Scientist: The target is the Toprim domain of RecR, a recombination protein from Rickettsia conorii. Its site is a mostly helical surface bordered by loops.

Target sequence: SIIAIVETVAELWAMERSGNFKGLYHVLGHNLSATSRQNPSILRLPELLTRCFAENIKEVIIATNSTLEGQTTAYFITEYLKEHPAKISRLASGIP

Starting minibinder, our first reference: SADIRRFYRAAERIIARGVRESGDLEATRRIALTILAIFDEELDDARVHRKMREYRRALERVRSADEVLEAYRRIFGQ

Modelled complex:
Amino acid sequence: SIIAIVETVAELWAMERSGNFKGLYHVLGHNLSATSRQNPSILRLPELLTRCFAENIKEVIIATNSTLEGQTTAYFITEYLKEHPAKISRLASGIP
Amino acid sequence: SADIRRFYRAAERIIARGVRESGDLEATRRIALTILAIFDEELDDARVHRKMREYRRALERVRSADEVLEAYRRIFGQ
């Protein structure tokens, strides 16, 4: 199985509309700044790692944006997941 | 805990990568601030948040990308 990590539901839908991806999604949370920095677990990394083992994931595709912050997030996820034997790849800038 | 130390080590490597690849103060500061946002979202530990506040203050005074990493190591490397 393959998991695509996307930042928002909008990006999930863009990837679905492409018709080229048949795998699972992990949607990163969105920070709601209106009330504070409080947010549901945005990255949910322990849950992601658990899911990778449970679903026997072979590839993780990271589709965060190409800003410095998006790249930093992608590198952090990569470092967090390095114990899992999945191939980790980065989607080129933009959604296909 | 072991999860907290995993976050600390991952963050250290990423900041060090920023220093190595760009050496730019503002780019490295942005990387460090992104790391703090990740810690804020994922870690609910009073000692971690105290270190985050200390590091945020240190980031206001750093003068180079190397100092961003040095401050990180000083504050989180214990």

Colleague: Two binder helices cover the target's Leu68, Thr72, Tyr75, Phe76 and Tyr80, with acidic residues and the Ser41 to Arg44 loop alongside. These structures and binding effects are computed predictions, so experiments might disagree.

Scientist: True or false: R17L+I38M would favor binding.

Colleague: False; it is predicted to disfavor binding. Binder Arg17 lies against target Tyr75, and binder Ile38 against target Leu43 and Phe76. The variant cannot be placed reliably, so its contacts offer no explanation.

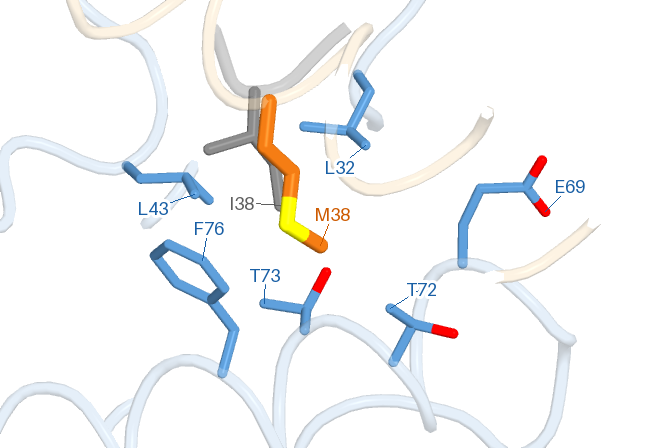
I38M near target Leu43 and Phe76, with the old side chain gray, the new one orange and target residues blue. These views use one predicted model apiece and draw its polar contacts as dashes; the text goes by what most predictions agree on, which may be fewer bonds.

Scientist: Might R13K+A27I+R30A+D40W bind more poorly?

Colleague: Yes, poorer binding is expected. Lys13 keeps the salt bridge to target Glu79, Ile27 rests against target Leu68, and Trp40 makes no lasting contact. Ala30 loses the bridge to target Glu69, and binder Phe7 leaves target Leu45, but no single replacement can be blamed.

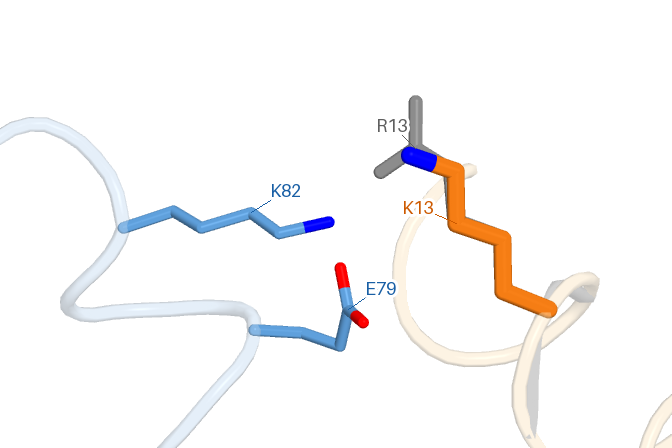
R13K beside target Glu79 and Lys82.

Scientist: Would R13Y+D40K be worth keeping?

Colleague: No, predicted binding declines. Tyr13 touches target Glu79 but cannot form arginine's salt bridge. That loss may be the cost, although Lys40 also reverses a charge outside the interface.

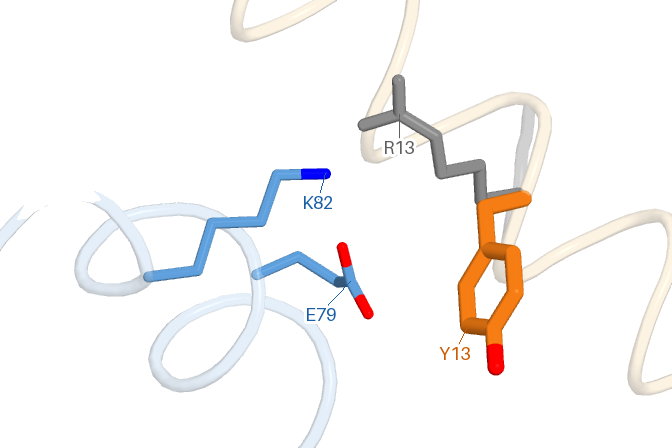
R13Y beside target Glu79 and Lys82.

Scientist: Does F7H+E42D leave binding intact?

Colleague: Yes, and predicted binding improves, making this the reference. His7 keeps target Phe76 and Tyr80 while exchanging Leu45 for Pro46. Binder Glu42 hydrogen-bonds to target Ser41 and the Leu43 and Arg44 backbone; Asp42 instead bonds to the Leu45 backbone and nestles against Arg44 through Pro46. The shorter acid may suit this helix start, though the two replacements' effects cannot be separated.

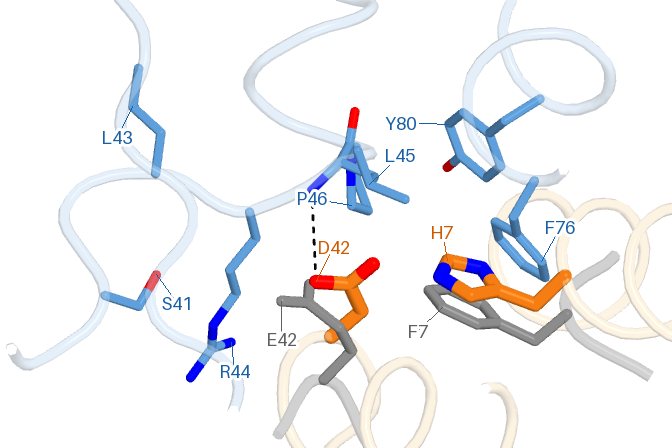
F7H+E42D with target Ser41, Leu43 through Pro46, Phe76 and Tyr80.

Scientist: What's the binding outcome of A10M+T34K?

Colleague: A large predicted reduction, with no dependable placement. Binder Ala10 sits against target Phe76, and binder Thr34 against target Glu69 and Thr72. Longer side chains may not fit there.

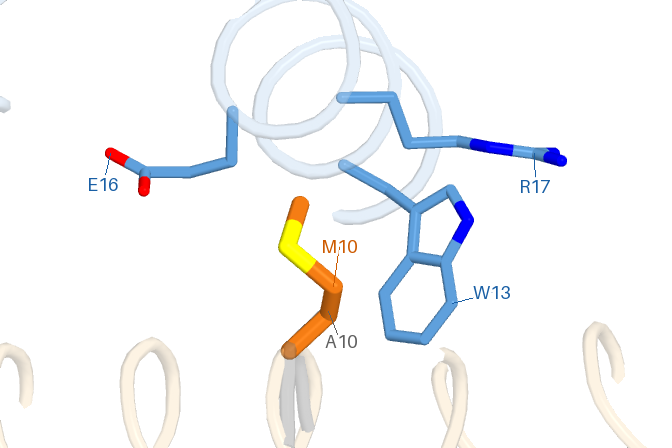
A10M near target Trp13, Glu16 and Arg17, with the reference overlaid on the variant.

Scientist: True or false: H7W+R17L would favor binding.

Colleague: False; modelled binding is far worse, and the arrangement uncertain. Tryptophan may crowd the space by target Pro46, Phe76 and Tyr80, while leucine cannot reproduce binder Arg17's hydrogen bond to target Tyr75.

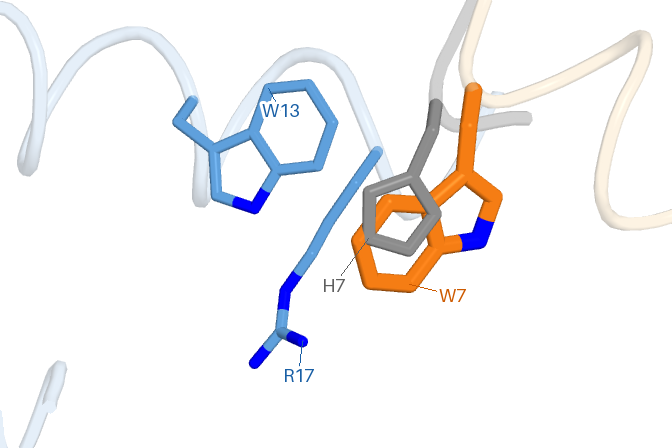
H7W near target Trp13 and Arg17, with the reference overlaid on the variant.

Scientist: Might I31L+T34W+E41W+D42L bind more poorly?

Colleague: Yes, far poorer binding is expected, and the binder sits differently. Leu31 loses target Thr72, both tryptophans reach target Pro40, and Leu42 abandons the target's Leu45 backbone for Phe76 and Tyr80. The added bulk apparently cannot make up for the original fit.

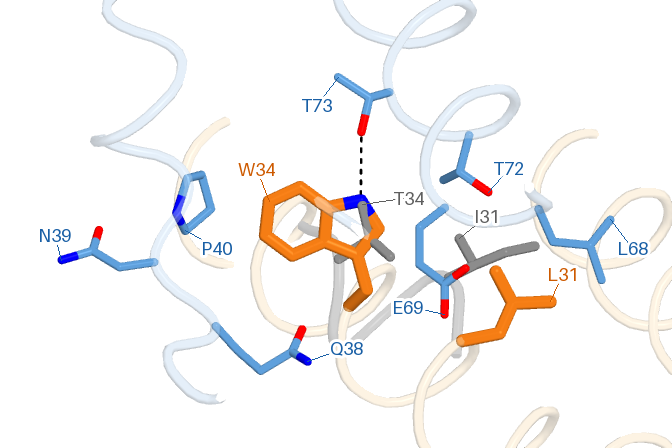
I31L+T34W with target Gln38, Pro40, Leu68 and Thr72.

Scientist: Would H7M+I31V+L33R+E41A be worth keeping?

Colleague: No, predicted binding declines. Met7 loses target Pro46, Val31 loses target Thr72, and Ala41 trades target Gly29 and His30 for Ile42. Arg33 finds no stable partner. Thinner packing at several places may explain it.

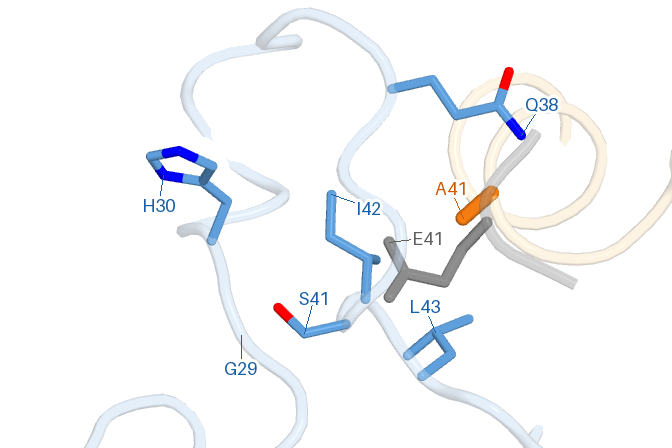
E41A with target Gly29, His30 and Ile42.

Scientist: Does R6W+I38H leave binding intact?

Colleague: Predicted binding is essentially untouched, but the binder relocates. Arg6 touches target Leu49 and Tyr80 and pairs with Glu83, whereas Trp6 meets target Trp13, Glu16 and Arg17. His38 leaves target Phe76 for Val9. This says little about tolerance at the original site, and the reference stays.

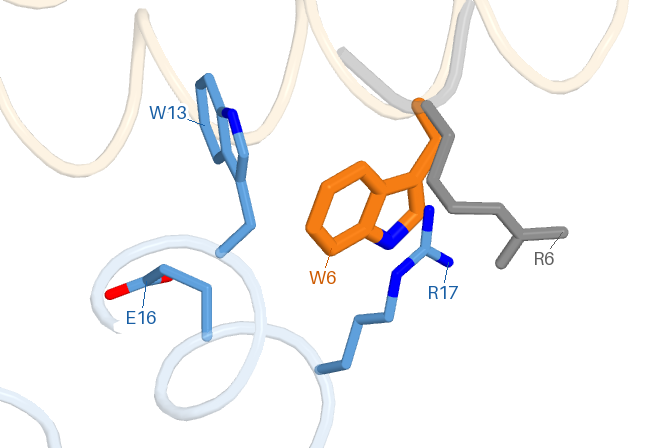
R6W near target Trp13, Glu16 and Arg17, with the reference overlaid on the variant.

Scientist: What's the binding outcome of A10V+D42L?

Colleague: A predicted reduction. Val10 adds contact with target Glu79, and Leu42 touches target Leu43, Leu45 and Phe76. However, leucine's side chain cannot accept the backbone hydrogen bond that aspartate does, a plausible cost. Binder Arg6 also loses packing against target Leu49 and Tyr80.

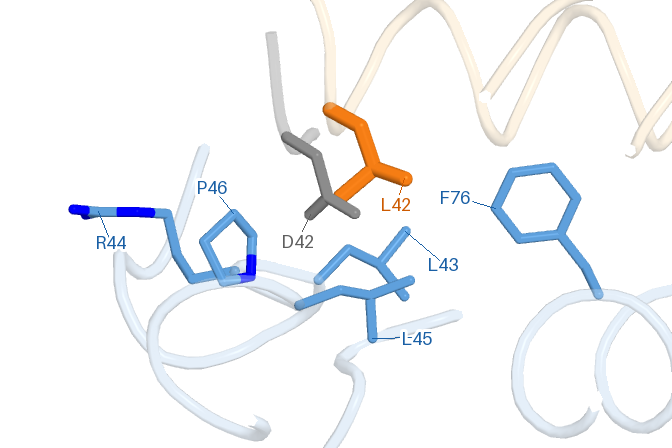
D42L with target Leu43 through Pro46 and Phe76.

Scientist: True or false: H7W+I14S+T34K+F39E would favor binding.

Colleague: False; predicted binding falls sharply, with no trustworthy placement. Binder Ile14 and Phe39 both cover target Phe76, so polar replacements probably strip away hydrophobic packing. Trp7 and Lys34 may add crowding.

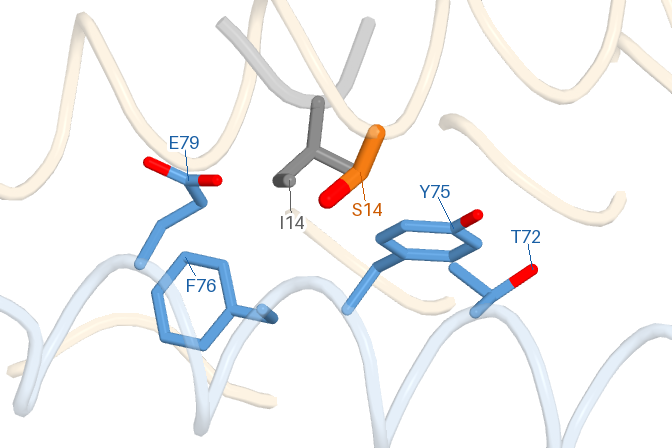
I14S with target Thr72, Tyr75, Phe76 and Glu79.

Scientist: Might T34I+E41A bind more poorly?

Colleague: Yes, poorer binding is expected. Ile34 adds target Leu68, and Ala41's backbone hydrogen-bonds to target Ser41 and Ile42. Yet binder Ile14 loses target Phe76, and binder Ile31 loses target Leu68 and Thr72. Those central losses may outweigh the gains.

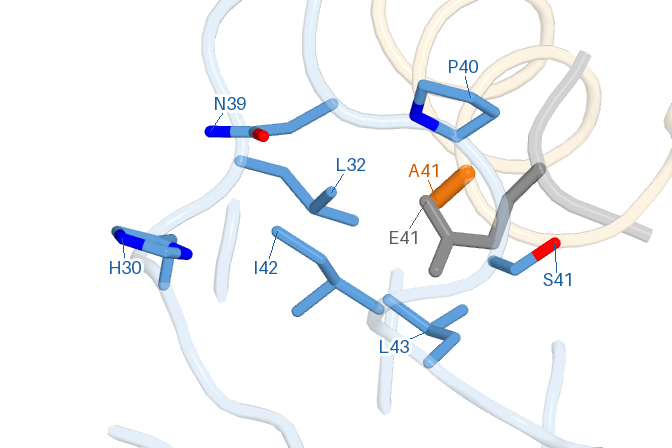
E41A with target His30, Ser41, Ile42 and Leu43.

Scientist: Would A10Y+R13D be worth keeping?

Colleague: No, predicted binding declines steeply, and the geometry is unresolved. Tyr10 probably needs more room than target Phe76 leaves, while Asp13 would face target Glu79 with a like charge in place of a salt bridge.

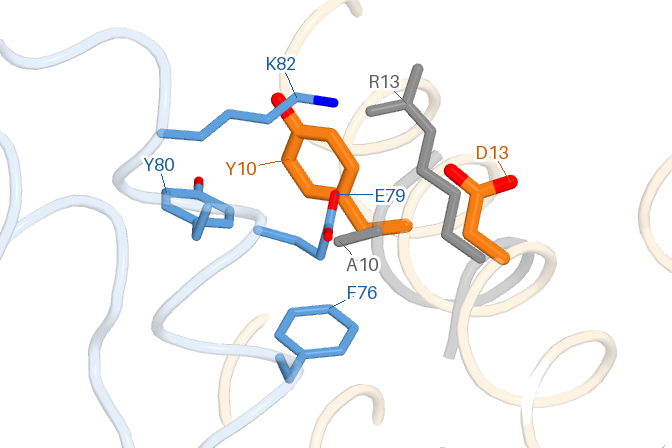
A10Y+R13D with target Phe76, Glu79, Tyr80 and Lys82.

Scientist: Does I14V+G18F+A27T+I31A leave binding intact?

Colleague: Yes, and predicted binding improves slightly, so this becomes the reference. Where glycine makes no lasting contact, Phe18 spans target Leu68, Thr72 and Tyr75. Thr27 settles against target Leu68, Val14 keeps target Tyr75 and Phe76, and Ala31 keeps target Thr72. The two smaller side chains may make room for the ring.

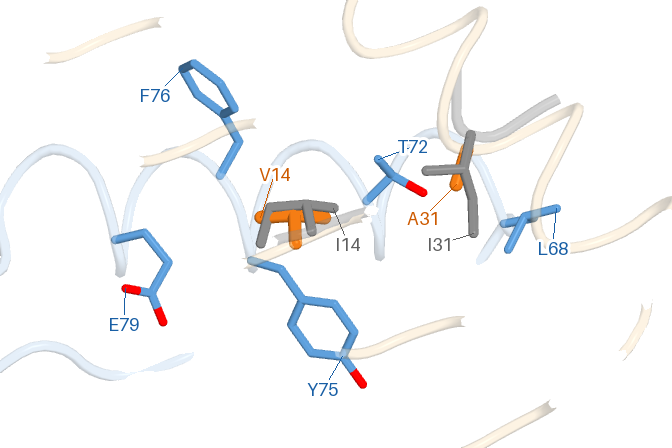
I14V+I31A with target Leu68, Thr72, Tyr75 and Phe76.

Scientist: What's the binding outcome of R30E+E41A?

Colleague: A predicted improvement, giving a new reference. Glu30 keeps target Leu68 but loses the salt bridge to Glu69, and binder position 41 only grazes the target before and after. The contacts don't explain the gain.

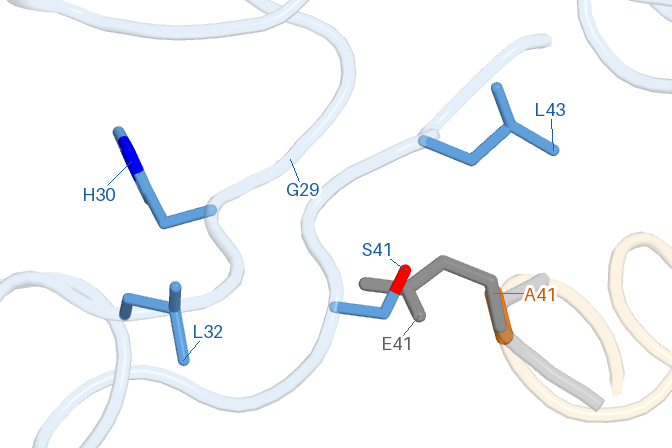
E41A with target Gly29, His30, Ser41 and Leu43.

Scientist: True or false: A2E+D42E would favor binding.

Colleague: False; predicted binding is about the same, so the reference stays. Glu2 remains outside the interface. Glu42 keeps the hydrogen bonds to the target's Arg44 and Leu45 backbone and adds Leu43, while binder Asp3 and His7 lose target Pro46. Either acid seems workable here.

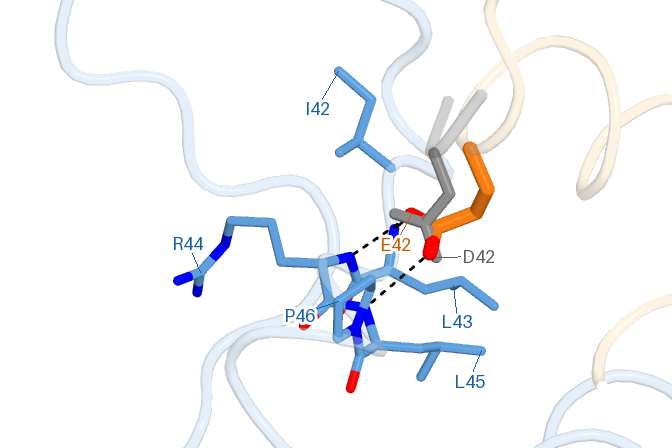
D42E with target Ile42 through Pro46.

Scientist: Which design is best overall?

Colleague: The one carrying F7H+I14V+G18F+A27T+R30E+I31A+E41A+E42D. It is predicted to bind far better than the start, with a confidently modelled interface.

Final sequence: SADIRRHYRAAERVIARFVRESGDLETTREAALTILAIFDADLDDARVHRKMREYRRALERVRSADEVLEAYRRIFGQ

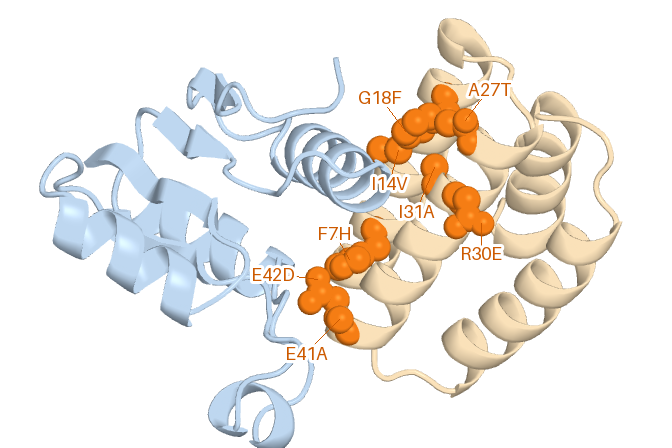
The final complex, target pale blue and binder pale orange, with replaced side chains as orange spheres.

Scientist: What does this target want from a binder?

Colleague: The predictions favor a snug, mostly hydrophobic cover for target Phe76, supplied by binder His7, Ala10, Val14, Ile35, Ile38 and Phe39. Nearby, they favor aromatic Phe18 with compact Thr27, Ala31 and Thr34 on the binder, covering target Leu68, Thr72 and Tyr75. Around the rim, binder Arg6 and Arg13 pair with target Glu83 and Glu79, binder Arg17 rests on target Tyr75, and an acid at binder position 42 holds the target's Arg44 and Leu45 backbone.

They disfavor variants with larger residues at binder positions 10 or 34, tryptophan at 7, leucine at 17 or 42, no positive charge at 13, or polar residues at 14 and 39. Because these replacements come in groups, each preference remains an inference.